Target, the DUF4177 domain-containing protein from Desulfobulbales: MKIIIGIFQNKEEVTKFHKYRMLDISSLTEVGPFFSKNQALSWMKELHSQIDNSEVAYIPENGDSKLKWYGFTFEE

Starting antibody Fv: VH: EVQLQQSGAELVRPGASVKLSCTASGFISTSFSMHWVKQRPEQGLEWIGRINMSTGFIRYAPKFQDKATITADTSSNTAYLQLSSLTSEDTAVYYCTRVEFLDNELRIYWGQGTTLTVSS VL: DIQMTQTTSSLSASLGDRVTISCRASQDILVLLNWYQQKPDGTVKLLIYYADNLRSGVPSRFSGSGSGTDYSLTISNLEQEDIATYFCQQILSKTETFGGGTKVEIK

Computed backbone of the complex, before any changes:
């Protein structure tokens, strides 16, 4: 079992991503809120470092400073 | 300010073991990790591994998995690096680092380095 | 392992020059890249974290940029105290790795 990790601001991003990767939506776990992208990135880095079989599937390239950040995991 | 104090220089013989220490002082956050880095002039900087000082979780670079043992004493905010079966390839400066996310900033502090010389 | 390449091992520049140091990763590192300065006495300090975030207390003449596999550190106005070796480090993978370093000298 592989853990897929990412960060996002809008739930639409997660919906698009899981369909693109053909992931099981029932395995989705969400974490947050984070008050900056860097806080979310730090959470993601730490989680990835502690799981032997995991992949950081990063999104998005840009962000809205007015919105909060969230993390997600899926099982693959 | 956070400071990292590393143990003093070591001169050791091949085949021996050595244990280096790194103590964090100053402002102490509730969560941080300690990392070890090896520096040789021709090989640059090599990441050895890390320990999460809150959970005790340890990860090694594959190259160092049979050479290095990282331990910690969380009550004194001290991390240790033990190197076994020393050879001339272990002659280097060893740095510890403290890594934490605090006040919306990634903070990474480096110790002063410990010189290890392995010589007959 | 993710390999980090700094193709320029040494460069010379004049005081006041704009200096750019490059770092390339063997795969996308998702902006999880730090820049460090090592002074000749061995002292190491963090300059830039997560590709483009300036560490508090670091002079504003330092900046970072890049994404994907290509990253750079820029010194906009080289000063005498900037004589040092500069290293990049990727922190995406579970085994973190450094570039080979770029030594900056004043000509």
């Amino acid at each position: 079992m592989k853990i897929i990790i990412g960060i996002f601001q809008n739930k639409e991003e997660v919906t698009k991503f899981h369909k693109y990767r053909m992931l099981d939506i029932s395995s989705l776990t969400e974490v947050g809120p984070f008050f900056s992208k860097n806080q979310a990135l730090s959470w993601m880095k730490e989680l990835h470092s502690q799981i032997d079989n995991s992949e950081v599937a990063y999104i998005p390239e840009n962000g809205d400073s007015k919105l909060k950040w969230y993390g997600f995991t899926f099982e693959e | 300010e956070v400071q990292l104090q590393q143990s003093g220089a070591e001169l050791v013989r091949p085949g021996a073991s050595v244990k280096l220490s790194c103590t964090a002082s100053g402002f102490i956050s509730t969560s941080f990790s300690m990392h070890w880095v090896k520096q040789r002039p021709e090989q640059g900087l090599e990441w050895i591994g890390r320990i999460n000082m809150s959970t005790g979780f340890i990860r090694y670079a594959p190259k160092f998995q049979d050479k290095a043992t990282i331990t910690a004493d969380t009550s004194s905010n001290t991390a240790y690096l033990q190197l076994s079966s020393l050879t001339s390839e272990d002659t280097a400066v060893y740095y510890c680092t403290r890594v934490e996310f605090l006040d919306n900033e990634l903070r990474i502090y480096w110790g002063q380095g410990t010189t290890l010389t392995v010589s007959s | 392992d993710i390999q980090m390449t700094q193709t320029t091992s040494s460069l010379s520049a004049s005081l006041g020059d704009r200096v750019t140091i490059s770092c390339r990763a063997s795969q996308d590192i998702l902006v999880l890249l730090n820049w460090y300065q090592q002074k000749p006495d061995g002292t190491v300090k963090l300059l830039i974290y997560y590709a483009d975030n300036l560490r508090s207390g670091v002079p504003s003449r330092f900046s970072g940029s890049g994404s994907g596999t290509d990253y750079s550190l820029t010194i906009s106005n080289l000063e005498q105290e900037d004589i040092a070796t500069y290293f990049c480090q990727q922190i995406l993978s579970k085994t973190e790795t450094f570039g080979g370093g770029t030594k900056v000298e004043i000509k």

The site comprised a target helix running from N38 to Q50, the loop residues S36, I51 and D52, a strand at S54 to V56, and the loop from A57 to I59. Antibody residues are marked VH or VL and numbered sequentially along each chain; unmarked residues belong to the target. All structures and outcomes came from a prediction model rather than from measurement, and real binding may differ. Each variant was built on the best design so far, the incumbent, and compared with it.

VH F101Y added a hydroxyl to a CDR-H3 ring that lay against N38, Q39 and S42. The variant was predicted to bind less avidly than the starting design. The tyrosine kept that packing and hydrogen-bonded to S36 and the Q39 backbone, so the contacts did not explain the decline.

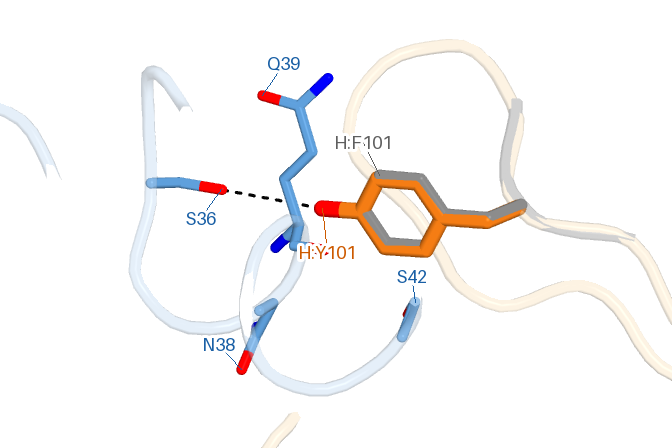
VH F101Y beside target S36, N38, Q39 and S42, with the old side chain gray, the new one orange and target residues blue. These views use one predicted model apiece and draw its polar contacts as dashes; the discussion ignores those that don't recur across predictions.

VH F101Q was paired with VL K94M. The CDR-L3 lysine had packed against H48 and D52 and hydrogen-bonded to S54 and the backbone of I51 and D52. The model suggested that this pair might well bind far less tightly than the incumbent. No reliable pose emerged. Methionine lacks the amine that donates such bonds and glutamine lacks an aromatic face, so either loss could have mattered.

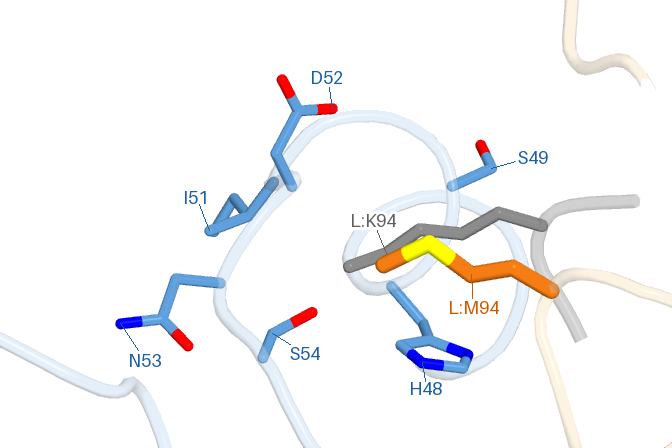
VL K94M with target H48 to S54.

VL Y50W enlarged a CDR-L2 residue that packed against N38 and L41 and hydrogen-bonded to S42. It was computed to be unfavorable for binding. Tryptophan retained the packing but not the bond. VL L30 and VL L32 reached A57 and I59, while VH R50 lost its links to E46 and S49, suggesting that the larger ring rocked the Fv at the expense of VH.

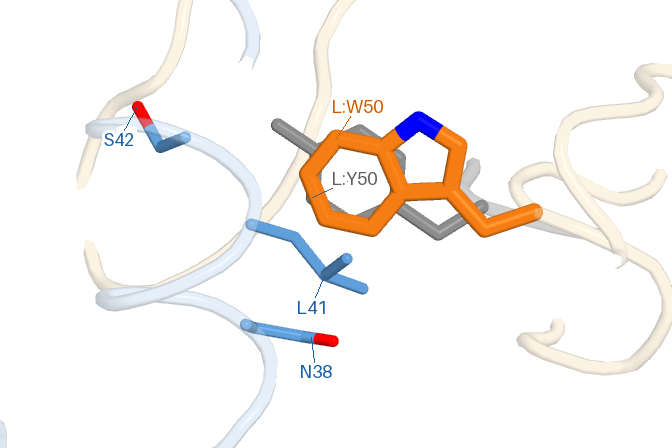
VL Y50W with target N38, L41 and S42.

VH F57Y altered a CDR-H2 ring resting on Q50, and VL Y50N removed the ring beside N38, L41 and S42. The variant was expected to bind much less avidly than the incumbent. VH Y57 kept Q50 and added a bond to the S49 backbone, whereas VL N50 made only a hydrogen bond to N38. Lost cover over the hydrophobic L41 was a plausible cause, although the mutations were not separated.

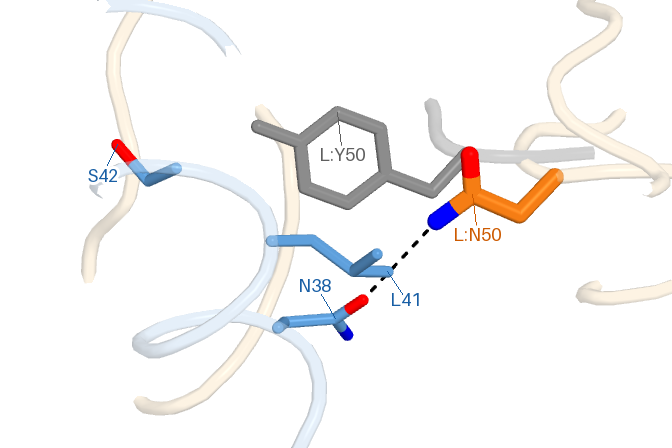
VL Y50N with target N38, L41 and S42.

VH I28T changed a CDR-H1 residue with no persistent target contact. By prediction, it might well bind about as tightly as the incumbent, which was retained. Threonine also stayed clear of the target, which probably explained the indifference.

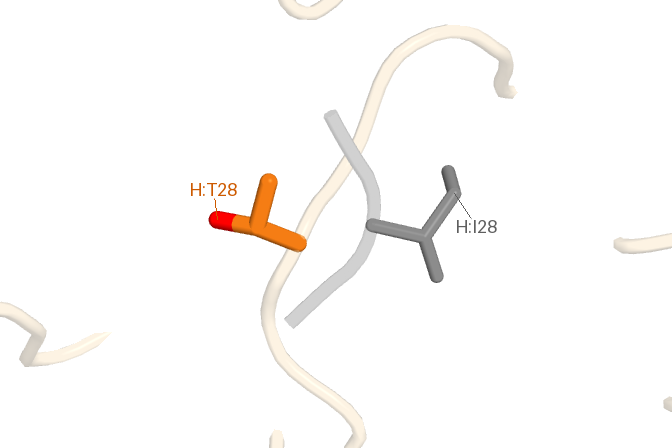
VH I28T, with no target residue near enough to be drawn.

VH F57S and VL Y50H replaced the rings resting on Q50 and on N38 and L41, respectively. Together they were predicted to be strongly unfavorable for binding. Histidine still touched L41 and hydrogen-bonded to N38, but serine fell out of contact and the salt bridge from VH R50 to E46 disappeared. Shrinking both side chains probably loosened the hold on both ends of the helix.

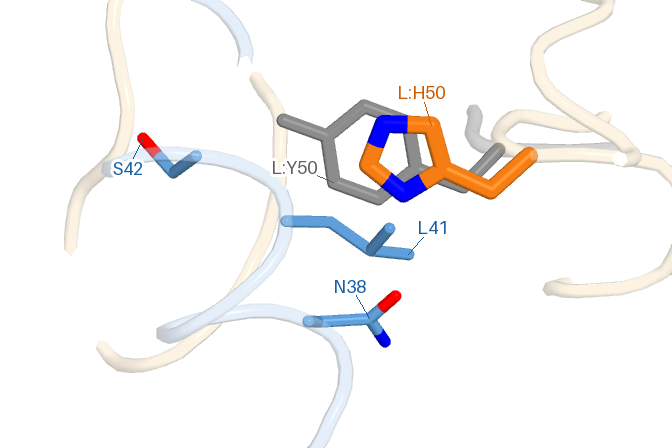
VL Y50H with target N38, L41 and S42.

VL Y49S changed a framework residue that grazed N38, and VL K94T shortened the lysine that reached H48, I51, D52 and S54. Modelled binding was far less avid than the incumbent's. Serine made no lasting contact and threonine only brushed H48. The pose shifted, and VH R50 and VH R59 lost their bonds to S49. Given its more extensive contacts, the lysine seemed the likelier cause.

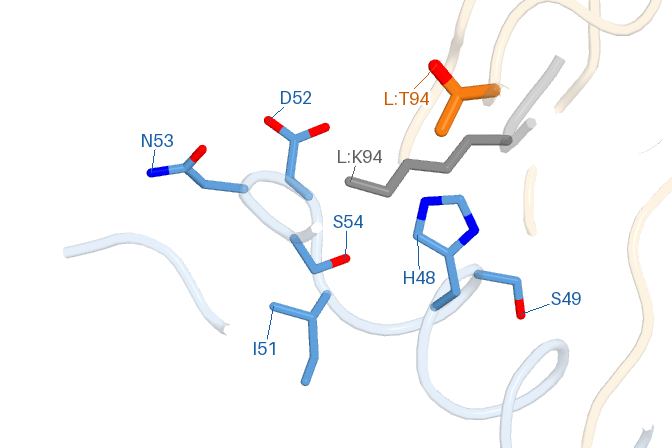
VL K94T with target H48 to S54.

VL K94N tested the same lysine, with its bonds to I51, D52 and S54, in isolation. Taken alone, it was expected to bind less tightly than the incumbent. Asparagine packed against H48 and bonded to its backbone but reached no further. Carbonyls exposed at the end of a helix suit a positive donor, and a short, neutral amide was apparently a poor substitute.

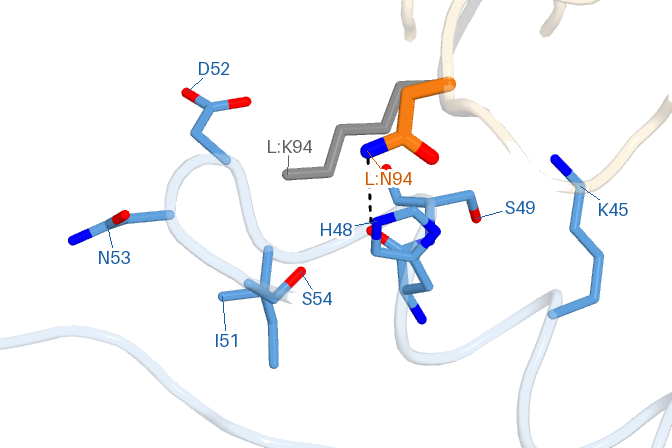
VL K94N with target K45, H48, I51, D52 and S54.

VH F57H and VH F101V replaced the phenylalanines on Q50 and on N38, Q39 and S42. The combination was computed to be unfavorable for binding. Histidine preserved the Q50 contact, but valine touched only S42. The reduced coverage of the helix may have been responsible, and a new contact between VL L32 and I59 did not make up the difference.

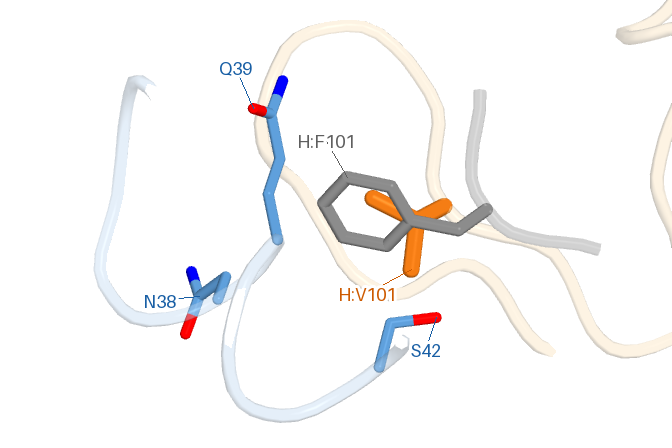
VH F101V with target N38, Q39 and S42.

VL K94L replaced the lysine bonded to I51, D52 and S54, while VL E96S removed a salt bridge to K45. The variant was predicted to bind far less avidly than the incumbent. It could not be placed on the target with confidence. Both charges had faced complementary groups, so CDR-L3 had presumably lost much of its polar anchoring.

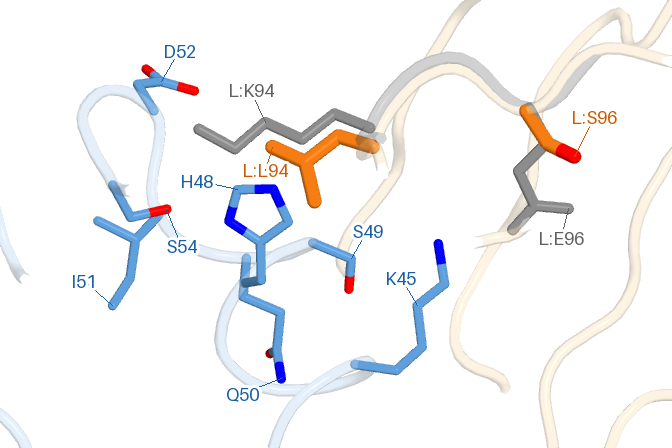
VL K94L and VL E96S laid onto the incumbent's pose, with target K45, H48, I51, D52 and S54.

VL Y50W, at the position facing N38, L41 and S42, was next combined with VL L92R, which replaced a leucine lying on V56. The model indicated tighter binding, and this variant became the incumbent. Arginine kept the V56 packing, hydrogen-bonded to its backbone and formed a salt bridge with E55. Tryptophan covered N38, L41 and S42, although VH R50 again lost its bonds. Since VL Y50W alone had fared worse, the arginine evidently made the difference, probably by pairing a long aliphatic stem with a charge suited to the acidic strand.

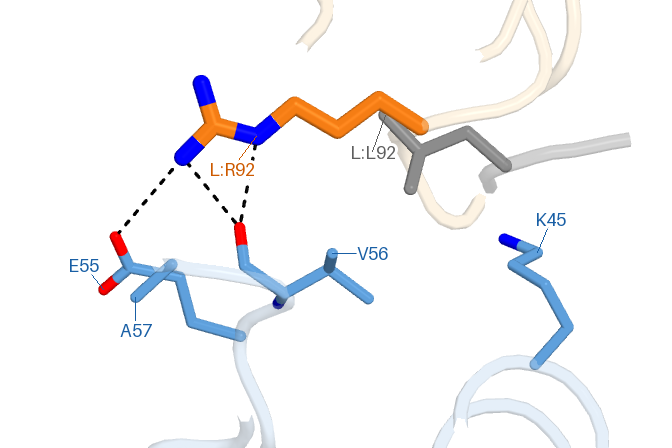
VL L92R with target K45, E55, V56 and A57.

VH R50S removed an arginine that now only skimmed S49, and VL R92L reverted the residue engaging E55 and V56. The pair was predicted to be unfavorable for binding. Serine had no stable contact, and leucine kept only the V56 packing. The loss of the polar bonds to the strand was the likelier reason, consistent with the earlier result for VL Y50W alone.

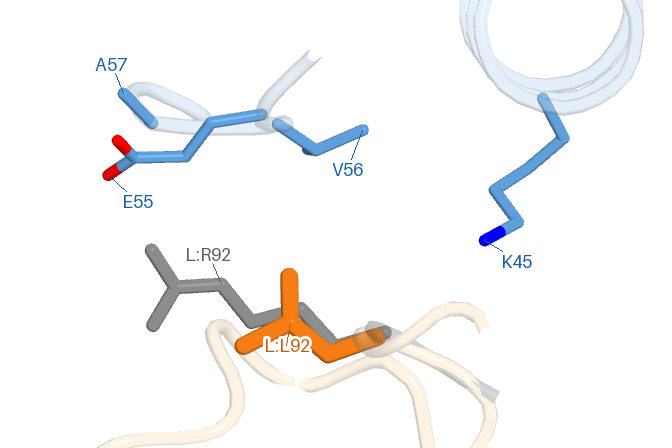
VL R92L with target K45, E55, V56 and A57.

VH F101Y, at the ring on N38, Q39 and S42, was combined with VH N104D, whose asparagine bonded to S36 and, through its backbone, to N38. The variant was expected to bind more avidly and replaced the incumbent. Tyrosine moved along the helix onto K45 and E46, while aspartate gave up S36 and packed against N38, keeping the backbone bond. VH S31 gained a hydrogen bond to E46, and VH N52 bonded to S49. Because VH F101Y had fared worse in the starting design, this reseating seemed to depend on the aspartate, the altered VL, or both.

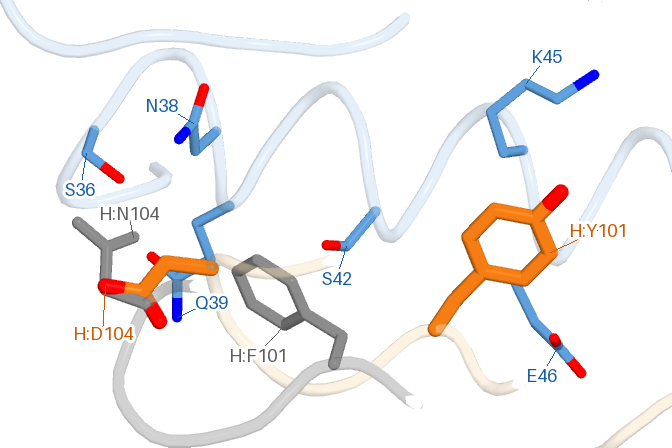
VH F101Y and VH N104D with target S36, N38, Q39, S42, K45 and E46.

VL R92Y and VL K94N replaced the basic residues engaging E55 and V56, and H48, I51, D52 and S54, respectively. The prediction was that the pair might well bind far less tightly than the incumbent. Tyrosine kept the V56 backbone bond but could not form the salt bridge, and asparagine was confined to H48. The recently gained bonds from VH S31 and VH N52 were lost as well, suggesting that CDR-L3 helped to position VH.

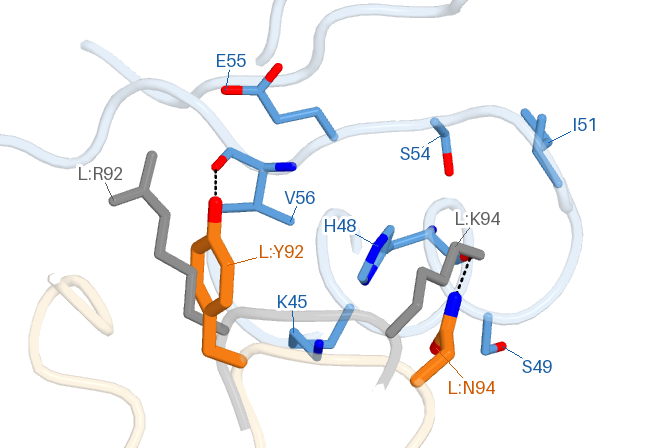
VL R92Y and VL K94N with target K45, H48, I51, S54, E55 and V56.

VL R92D reversed the charge facing E55 and was accompanied by VL K94N at the lysine spanning H48 to S54. These mutations were computed to be highly unfavorable for binding. The model found no dependable pose. Repulsion between the aspartate and E55 may have compounded the cost already seen for the asparagine alone.

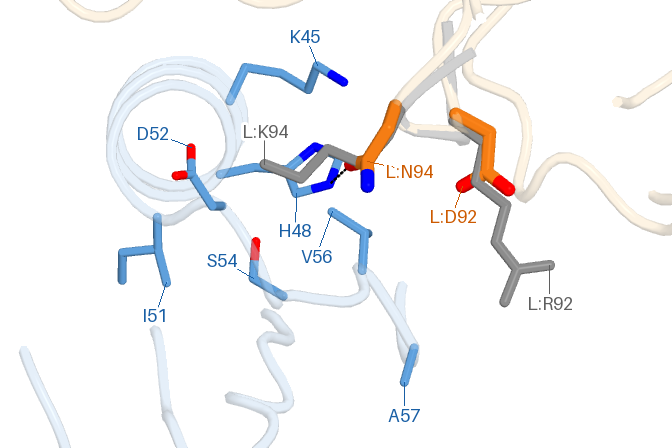
VL R92D and VL K94N with target K45, H48, I51, D52, S54 and V56.

VH Y101F removed the hydroxyl from the ring on K45 and E46, and VL L32Q changed a CDR-L1 leucine nestled against M44, K45, V56 and I59. The variant was modelled as binding less avidly than the incumbent. Phenylalanine returned to N38, Q39 and S42, the bonds from VH S31 and VH N52 vanished, and glutamine touched only I59. A polar amide probably suited this largely hydrophobic patch poorly, but the reversion could also have contributed.

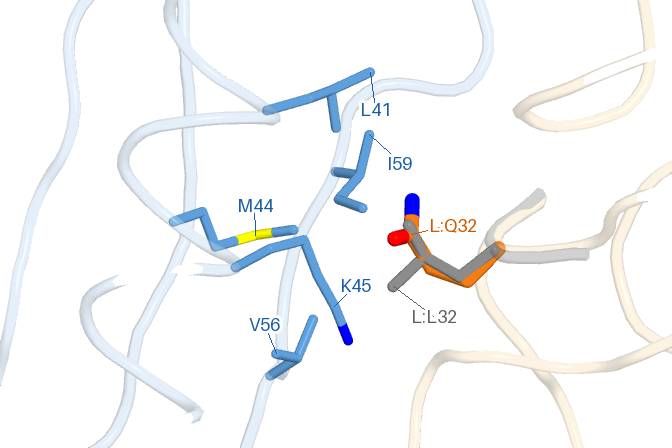
VL L32Q with target L41, M44, K45, V56 and I59.

VH N52S shortened the residue hydrogen-bonded to S49, and VL R92F replaced the arginine bonded to E55 and V56. Together they were expected to bind much less tightly than the incumbent. Serine lost touch with the target, phenylalanine merely packed on V56, and VH T55 and VH F57 left Q50. Removing polar anchors from both chains probably accounted for the size of the drop.

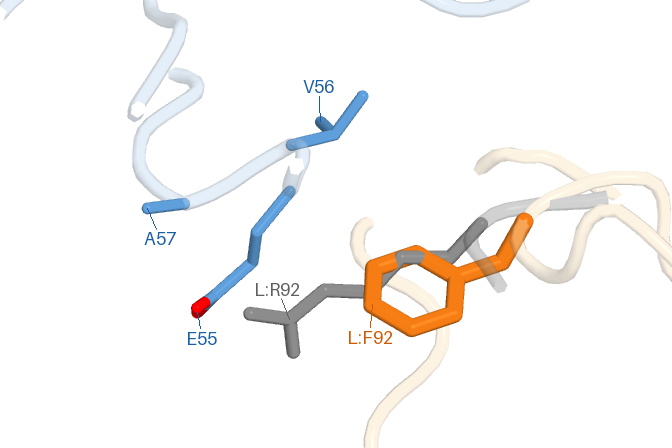
VL R92F with target E55, V56 and A57.

VH E105S changed a CDR-H3 glutamate that made only glancing contact with S42. It was predicted to be favorable for binding and was carried forward. Serine was equally peripheral, VH D104 gained packing against Q39, and VH D103 lost a backbone bond to S42. These contacts did not clearly explain the gain, though removing one of three consecutive acidic residues may have eased repulsion within the loop.

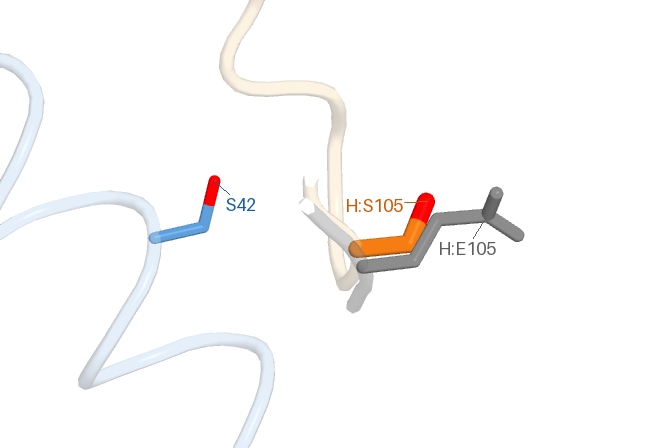
VH E105S with target S42.

That variant was the best overall. It carried VH F101Y, VH N104D, VH E105S, VL Y50W and VL L92R, had a confidently modelled interface, and was predicted to bind far better than the starting design.

Final Fv: VH: EVQLQQSGAELVRPGASVKLSCTASGFISTSFSMHWVKQRPEQGLEWIGRINMSTGFIRYAPKFQDKATITADTSSNTAYLQLSSLTSEDTAVYYCTRVEYLDDSLRIYWGQGTTLTVSS VL: DIQMTQTTSSLSASLGDRVTISCRASQDILVLLNWYQQKPDGTVKLLIYWADNLRSGVPSRFSGSGSGTDYSLTISNLEQEDIATYFCQQIRSKTETFGGGTKVEIK

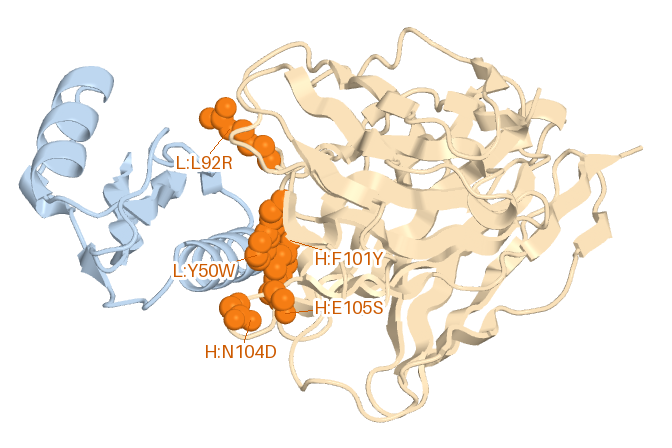
The final complex, with the target pale blue, the Fv pale orange and the side chains that differ from the start as orange spheres.

Overall, the predictions favored two long, basic side chains in CDR-L3. Lysine at VL 94 reached the carbonyls at the end of the helix and S54, and every variant lacking it fared worse. Arginine at VL 92 engaged the strand at V56, although its salt bridge to E55 was not evident in the final model. Around these, the preferred designs had a large aromatic at VL 50 over N38, L41 and S42, and leucine at VL 32 against M44 and I59. In VH they had tyrosine at 101 over K45 and E46 together with aspartate at 104, asparagine at 52 for S49, a ring at 57 on Q50, and serine rather than glutamate at 105.

The predictions argued against short or uncharged residues at VL 94 and, on evidence from paired mutations, against an acid facing E55, smaller replacements for the aromatic rings, and a polar residue at VL 32. They also cautioned against judging mutations singly, since VL Y50W and VH F101Y each fared worse alone yet both belonged to the best design.